# Designing a minibinder against 2'-5' RNA ligase

The target was a 2'-5' RNA ligase from Hyphomicrobiales.

Target sequence: MKGYLLQPNRLHMTLHHLGDFTRLREKFIYAAGLAAKAVSMSPFEITCRRIMSFEGAPPAAGRQRRHPLVLVGESDPLLELHRILGAAMRKNGLRAAENFVPHVTLFYGSKPVPLQPTEPIRFAVNEFALVHSKLWLTEYHVIKRWPLQG

Starting minibinder: QLTPAELEEEAIELAELEFRHQRAMFGSAVDGEESPDPASLGGEERRDLPQVLLMIEPSREVQKRPYRIVRRFAEEHLSEHNIRAIDAFLQ

Backbone model:
Amino acid sequence: MKGYLLQPNRLHMTLHHLGDFTRLREKFIYAAGLAAKAVSMSPFEITCRRIMSFEGAPPAAGRQRRHPLVLVGESDPLLELHRILGAAMRKNGLRAAENFVPHVTLFYGSKPVPLQPTEPIRFAVNEFALVHSKLWLTEYHVIKRWPLQG
Amino acid sequence: QLTPAELEEEAIELAELEFRHQRAMFGSAVDGEESPDPASLGGEERRDLPQVLLMIEPSREVQKRPYRIVRRFAEEHLSEHNIRAIDAFLQ
């Protein structure tokens, strides 16, 4: 069975998930904004030089499991950004995951790829964003961006 | 060849995989009443369910390199539609 390819305008690296809201309340956007404003970091670079499939979520009954094929990101400042954002989210009444495996998802396939090297892809991080996406819409809607200072 | 309806169904399936992935990898920052599991909702309600993320976006120029990699590692699993889209994007 063929897999599902992400479109270029959907490529991203998630830092934190706020939620899947039936009704998005301004108080949560405000709290995330306070957390984002607490970040004081210089721009940095991420290197993606390994590829693998994650296991993926359990499939619905009778459906085949789909494995995310991901580029694994490497960057000490990226780990720090995730940690600082998470701590600031918790100070503002939000939960935040402590574990972080930086990655860019490319494809959801039926045949997993083992961890292996690939040509390095380096990209600059000058900002991060709070976005929302709906199942109906295929593009992210940017709520706000925060530049990294340095 | 996919019809417009089939393309829309693929986009919806991909979006559901993405929503599930974010939830599995990162949990939720708020209580379950505010952010219910999408699997617990009806189809119409799920279509209007915003997923909210803090994220980094790579520049468009950098985006070509991942698609050369996908073409290599997943080519036998890509549809003809996907292959044509990748090849057009890389031009």

Every structure and binding outcome described here was predicted by computation, and none was measured.

## 1. Binder positions 28 and 29

The first candidate carried the loop swaps p.Ser28Leu and p.Ala29Trp. Ser28 had only grazed the target. Ala29 had formed backbone hydrogen bonds with the target's His17, Leu18 and Arg95 while resting against Leu18 and Leu94.

This variant was predicted to behave much like the starting design, which remained the running best, since only improvements were carried forward. Leu28 reached the target's Ala97, but Trp29 gave up the backbone bonds and merely brushed Arg95. The new contact may have offset some of that loss.

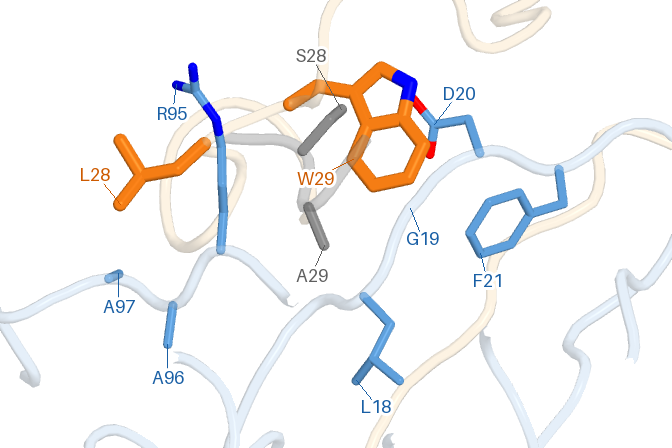
Swaps p.Ser28Leu and p.Ala29Trp near target Leu18, Arg95 and Ala97, with the old binder laid onto the new pose, old side chains gray, new ones orange and target residues blue. Here and below, any dashes link polar atoms that lie close in one sampled model; the text goes by what most predictions agree on, which may be fewer bonds.

## 2. Binder positions 29 and 82

Next came p.Ala29Gly, removing the methyl group beside the target's Leu18 and Leu94, and p.Asn82Ser, shortening a helix 4 residue that touched the target's Leu5.

What the pair did to predicted binding was weaken it. Ser82 still met Leu5, and Gly29 kept its backbone bonds but lost its packing. Since tryptophan had shed those contacts without a net cost, glycine's added flexibility may have mattered more.

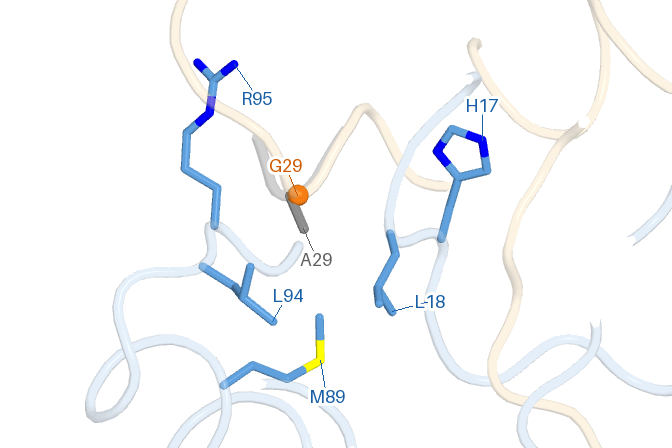
Swap p.Ala29Gly beside target His17, Leu18, Leu94 and Arg95.

## 3. Binder positions 28 and 49

This candidate combined p.Ser28Ala with p.Leu49Tyr. Ser28 had made little contact, whereas Leu49, just before the binder's strand, had lain against the target's Asp20, Phe21 and Thr22.

Grafting these onto the running best loosened its modelled grip. Tyr49 kept leucine's partners and added the target's Leu135, while Ala28 stayed marginal. Elsewhere, binder Arg72 lost its salt bridge to target Glu119, but the local contacts did not explain the decline.

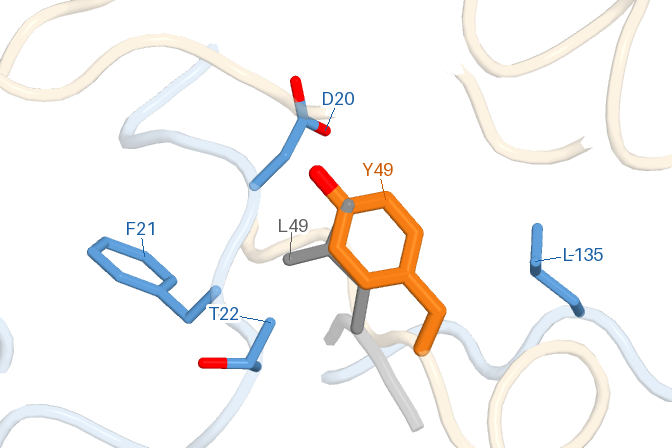
Swap p.Leu49Tyr among target Asp20, Phe21, Thr22 and Leu135.

## 4. Binder positions 19 and 82

The swaps were p.Phe19His in helix 1 and p.Asn82Leu in helix 4. Phe19 had leaned on the target's Lys134, and Asn82 on its Leu5.

The variant behaved, in the model, as a binder equivalent to the running best. His19 shifted to the target's Leu135, and Leu82 stayed on Leu5. Both sites appeared to tolerate a change in polarity, at least together.

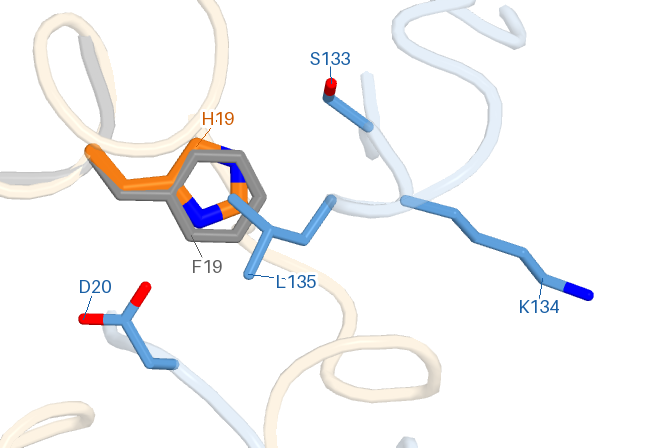
Swap p.Phe19His near target Ser133, Lys134 and Leu135.

## 5. Binder positions 65 and 76

Helix 3 received p.Arg65Asn and p.Glu76Asp. Arg65 had hydrogen-bonded to the backbone of the target's Pro120 and lain along Ile121. Glu76 had no consistent partner.

These swaps left predicted binding about where it was. Asn65 retained Ile121 without the hydrogen bond, and Asp76 remained unengaged. The bond probably contributed little, as is common when water can take a partner's place.

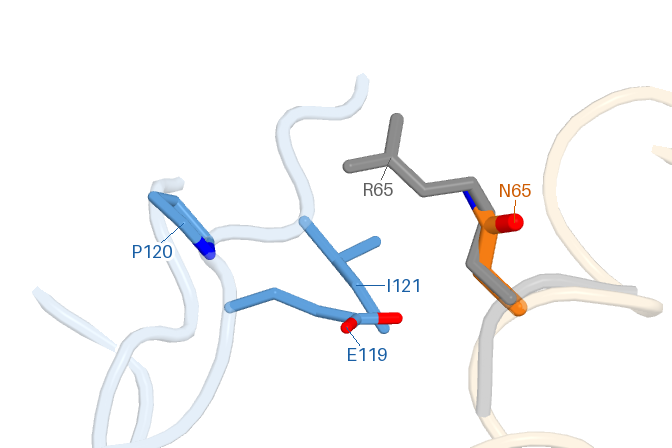
Swap p.Arg65Asn beside target Glu119, Pro120 and Ile121.

## 6. Binder positions 50 and 62

This candidate paired p.Pro50Ala with p.Val62Leu. Pro50, opening the strand, had bonded backbone to backbone with the target's Phe21 and contacted Phe21 and His132. Val62, in the following loop, had touched the target's Phe123.

Grafting them on improved the predicted grip, and the candidate became the running best. Ala50 kept the backbone bond and now met the target's Lys134, while binder Leu49 gained a backbone bond with target Leu135. Leu62 spanned the target's Ile121 and Phe123. Relieving proline's constraint may have eased strand pairing, or leucine may have covered more hydrophobic surface.

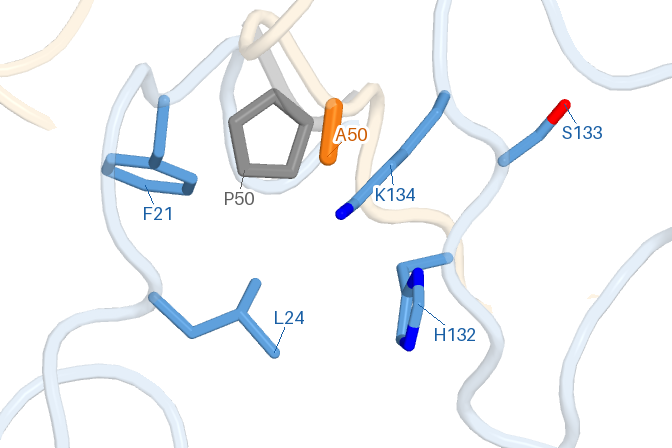
Swap p.Pro50Ala near target Phe21, His132 and Lys134.

## 7. Binder positions 29 and 49

The next swaps were p.Ala29Phe and p.Leu49Lys. Ala29 still held its backbone bonds to the target's His17, Leu18 and Arg95, and Leu49 sat against Asp20 and Phe21.

The variant was predicted to be a compromised binder. Phe29 touched only the target's His17, and its neighbors Gly27 and Val30 also lost backbone bonds. Lys49 kept the bond to target Leu135 but left Asp20 and Phe21. As with tryptophan, a ring seemed to displace the loop, though that earlier tie left the lysine under suspicion too.

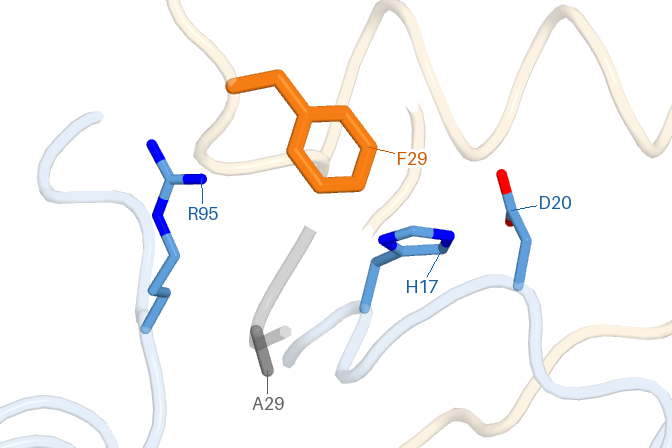
Swap p.Ala29Phe near target His17, Asp20 and Arg95, with the old binder laid onto the new pose.

## 8. Binder positions 15 and 27

Here p.Ala15Ile enlarged a helix 1 residue facing the target's Leu135. With it came p.Gly27Asn, at a loop residue whose backbone had bonded to the target's His17.

Their computed effect was to weaken binding. Ile15 still met Leu135, but Asn27 lost the bond and only skimmed the target. Glycine can adopt backbone shapes that most residues resist, so the turn may have depended on it.

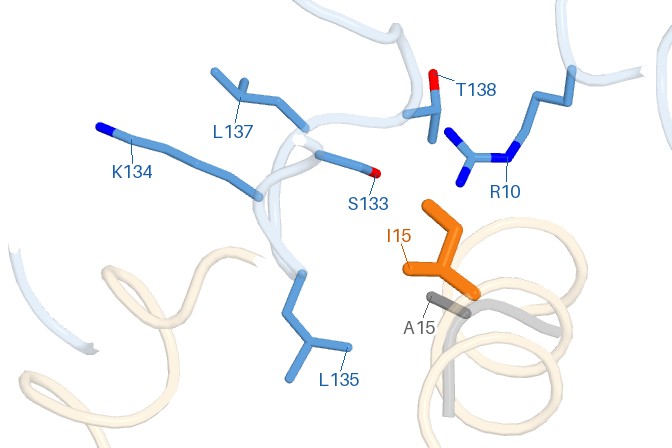
Swap p.Ala15Ile near target Lys134, Leu135 and Leu137.

## 9. Binder positions 62 and 73

The swap p.Leu62Val reversed an earlier change at a residue covering the target's Ile121 and Phe123. It came with p.Phe73Leu in helix 3, where Phe73 had touched the target's Ile51 and Gln116.

Grafting both onto the running best left its predicted grip essentially unchanged, so Leu62 stayed. Val62 kept only Phe123, and Leu73 only Ile51. Tolerance of the reversal hinted that Ala50 had supplied the earlier gain, although the second swap clouded the comparison.

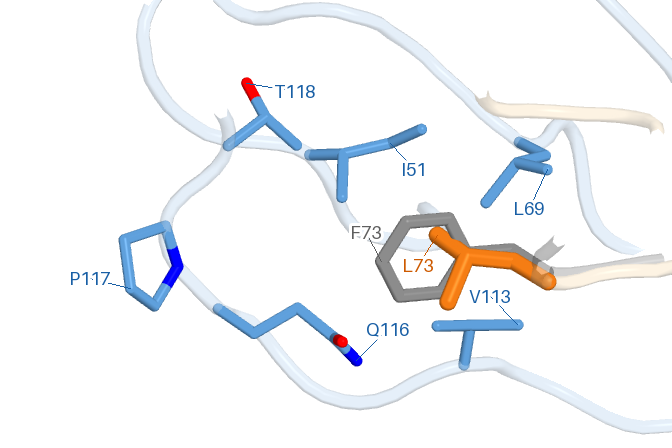
Swap p.Phe73Leu near target Ile51, Val113 and Gln116.

## 10. Binder positions 15 and 52

This candidate carried p.Ala15Val, again facing the target's Leu135, and p.Val52Tyr in the strand. Val52 had paired with the backbone of the target's Leu18 and Gly19, its side chain meeting Leu18, Phe21 and Leu130.

The variant behaved as an improved binder in the prediction and became the running best. Val15 stayed on Leu135. Tyr52 preserved the pairing and the contacts with Leu18 and Phe21, while trading Leu130 for the target's Ile29, His132 and Ile143. The ring plausibly filled a largely hydrophobic pocket more completely, though valine's share was unknown.

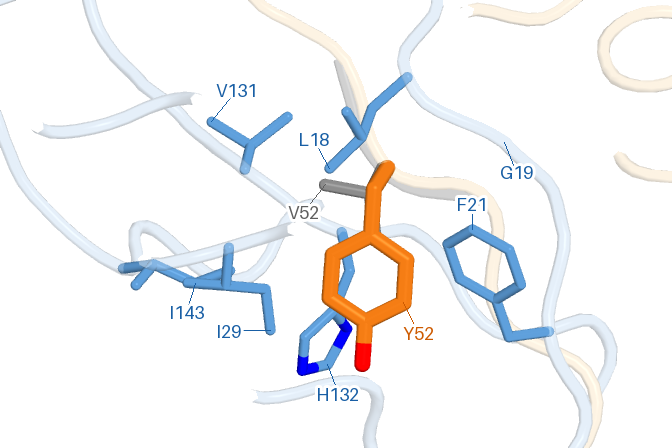
Swap p.Val52Tyr among target Leu18, Phe21, Ile29, His132 and Ile143.

## 11. Binder positions 17 and 52

The swap p.Leu17Gly removed a helix 1 side chain that had lain against the target's Tyr4, Arg66 and Tyr108. Its companion, p.Tyr52Phe, took the hydroxyl off the ring in the pocket.

What they did to predicted binding was weaken it sharply. Phe52 reproduced tyrosine's contacts, whereas Gly17 hardly reached even Tyr108. Glycine was the likelier cause, since it both erased packing and tends to destabilize helices.

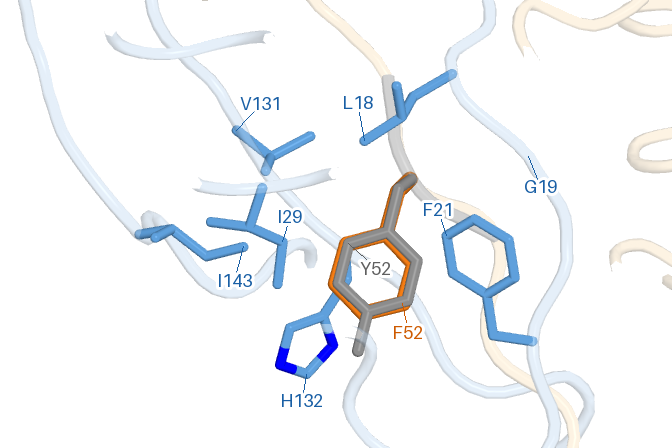
Swap p.Tyr52Phe among target Leu18, Phe21, Ile29, His132 and Ile143.

## 12. Binder positions 20 and 53

Next were p.Arg20Glu in helix 1 and p.Leu53Phe in the strand. Arg20 had touched the target's Ala60. Leu53 had rested on the target's His17 and paired with the backbone of Val131.

Adding them loosened the modelled grip. Yet Phe53 kept its partners and added the target's His12, Thr14 and Tyr140, while Glu20 formed a salt bridge with target Arg63, which binder Glu13 lost. The contacts offered no clear explanation, though crowding by the ring was possible.

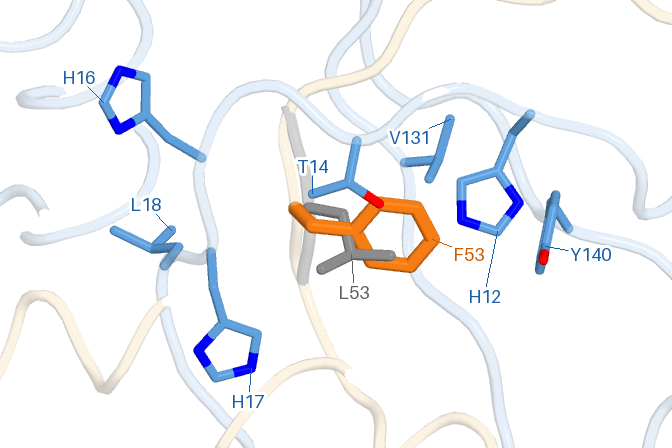
Swap p.Leu53Phe among target His12, Thr14, His17, Val131 and Tyr140.

## 13. Binder positions 18 and 50

This candidate combined p.Glu18Tyr with p.Ala50Val. Glu18, in helix 1, had formed a salt bridge with the target's Arg10 and touched Leu6 and Tyr108. Ala50 had paired with the target's Phe21, beside His132 and Lys134.

The variant was predicted to be a severely compromised binder. The model could not place it reliably, so no new contacts could be read. Losing the charge pair or crowding either site might have been responsible.

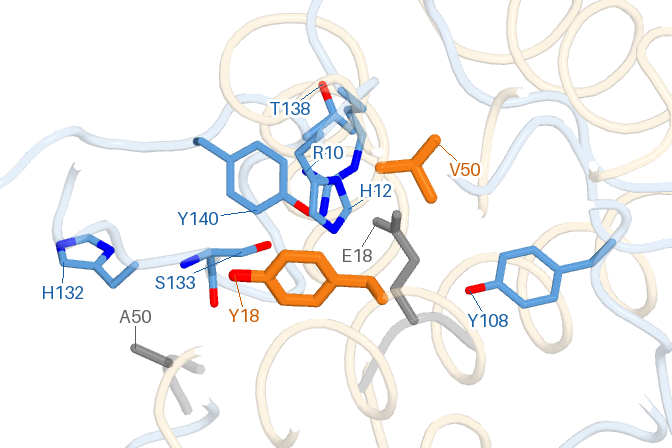
Swaps p.Glu18Tyr and p.Ala50Val near target Arg10, Tyr108 and His132, with the variant laid onto the earlier design's pose.

## 14. Binder positions 56 and 78

The swaps were p.Ile56Leu and p.Leu78Tyr. Ile56, ending the strand, had paired with the target's Met13 and contacted Leu15 and Val125. Leu78, in a loop, had nestled against the target's Gly3, Leu5 and Phe107.

Together they greatly weakened computed binding. Leu56 kept its partners and added packing with the target's Met13 and Phe128, while Tyr78 lost Leu5. Leucine suits strands less well than isoleucine, and tyrosine may have fitted poorly, but the contacts did not account for so large a drop.

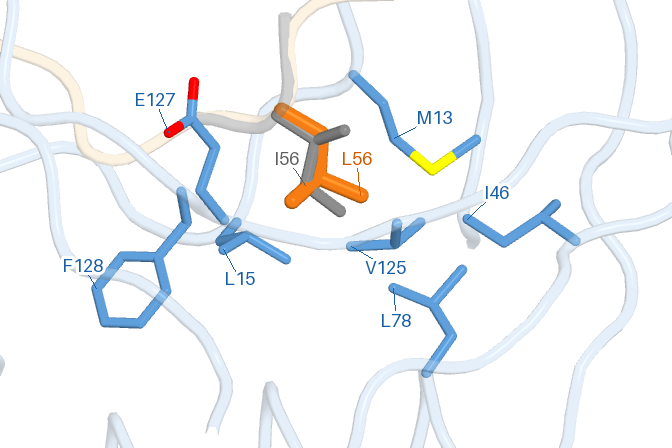
Swap p.Ile56Leu among target Met13, Leu15, Val125 and Phe128.

## 15. Binder positions 14 and 38

Here p.Leu14Tyr changed a helix 1 residue set against the target's Tyr4, Leu6 and Tyr108. The accompanying p.Pro38Asp changed a loop residue that had only brushed the target's Leu135.

Grafting these onto the running best loosened its predicted grip. Tyr14 kept the same partners, and Asp38 found no lasting one. Binder Glu33 lost its salt bridge to target Arg25 and approached the like-charged Asp20, suggesting that the loop had shifted without its proline.

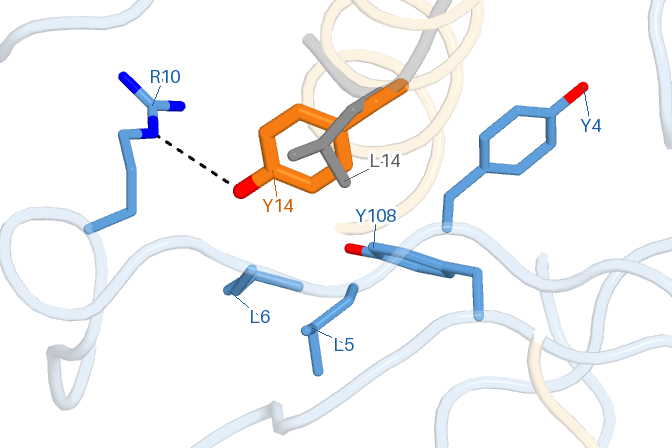
Swap p.Leu14Tyr beside target Tyr4, Leu6 and Tyr108.

## 16. Binder positions 19 and 52

This candidate revisited p.Phe19His and added the reversal p.Tyr52Val. Phe19 now lay along the target's Ser133, Lys134 and Leu135, and Tyr52 occupied the pocket.

The variant was modelled as a poorer binder. His19 gained hydrogen bonds to the target's Ser133, but Val52 lost Ile29, His132 and Ile143, settling on Leu24 and Leu130 instead. Because histidine had been tolerated earlier, the missing ring at position 52 was the more probable cause.

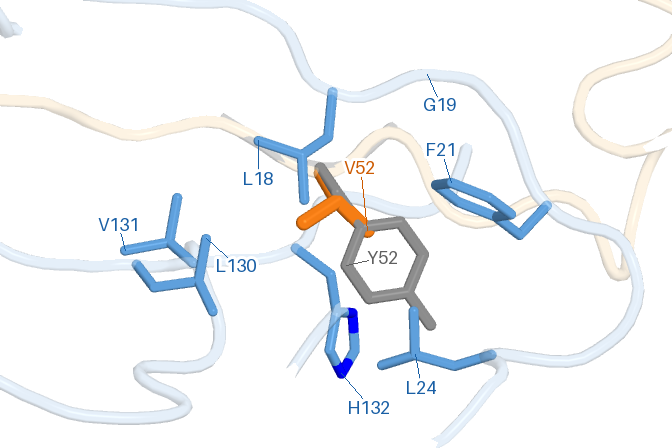
Swap p.Tyr52Val among target Leu18, Phe21, Leu24 and Leu130.

## 17. Binder positions 65 and 79

The swaps were p.Arg65Tyr and p.Ser79Trp. Arg65 had touched the target's Ile121 and bonded to the backbone of Arg122. Ser79, in a loop, had met the target's Lys2.

They left predicted binding much as it was. Tyr65 kept Ile121 without the hydrogen bond, as asparagine had, and Trp79 still touched only Lys2. The extra bulk apparently found little to fill.

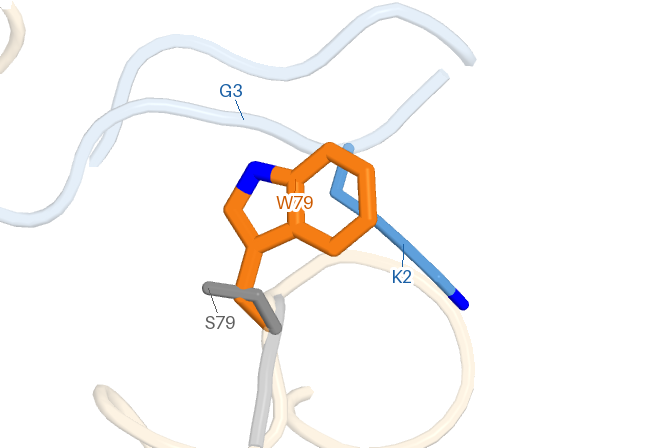
Swap p.Ser79Trp beside target Lys2 and Gly3.

## 18. Binder positions 76 and 78

This candidate joined p.Glu76Asn with p.Leu78Gln. In the running best, Glu76 had formed a salt bridge with the target's Lys111, and Leu78 had contacted Gly3, Leu5 and Phe107.

Grafting them on loosened the predicted grip. Asn76 scarcely reached Lys111, and Gln78 retained only Phe107. Both replacements of Leu78 had lost the target's Leu5, suggesting that leucine suited this patch, although the lost charge may also have counted.

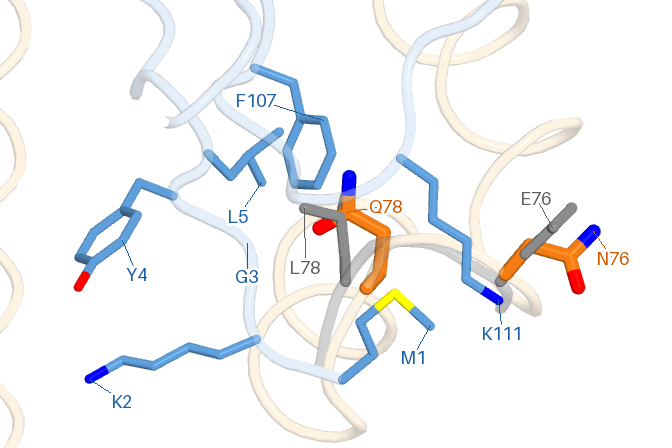
Swaps p.Glu76Asn and p.Leu78Gln near target Gly3, Leu5, Phe107 and Lys111.

## The best design and what the target favored

The best design was the tenth candidate, carrying p.Ala15Val, p.Pro50Ala, p.Val52Tyr and p.Val62Leu. It was predicted to bind far better than the starting design, with a confidently modelled interface.

Final sequence: QLTPAELEEEAIELVELEFRHQRAMFGSAVDGEESPDPASLGGEERRDLAQYLLMIEPSRELQKRPYRIVRRFAEEHLSEHNIRAIDAFLQ

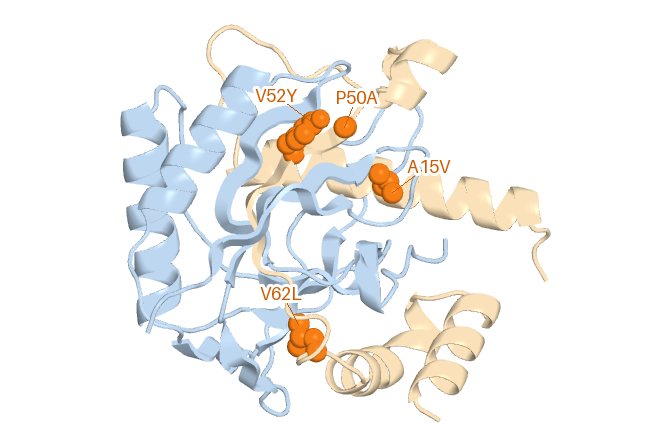
The whole final complex, with the target pale blue, the binder pale orange and side chains that differ from the start as orange spheres.

Because swaps came in pairs, preferences at single positions remained inferences. The predictions favored a binder strand, positions 50 to 56, paired with target backbone on both sides. It fared best with a small Ala50, aliphatic Leu53 and Ile56, and an aromatic residue at 52 reaching the target's Phe21, Ile29, His132 and Ile143.

In binder helix 1, the predictions favored Leu14 and Leu17 against the target's Tyr4 and Tyr108, and an acidic Glu18 opposite its Arg10. The binder's loops did best with Gly27, Ala29, Pro38 and Leu49 retained. Near the end of helix 3, the favored arrangement put Glu76 by the target's Lys111 and Leu78 against its Leu5 and Phe107. Binder positions 65 and 79 appeared permissive.

The predictions argued against glycine at binder position 17, against tyrosine or glutamine at 78, and against enlarging positions 18 and 50 together. Added contacts alone were a poor guide: extra bulk seemed to pay where a pocket had room for it and the backbone pairing survived.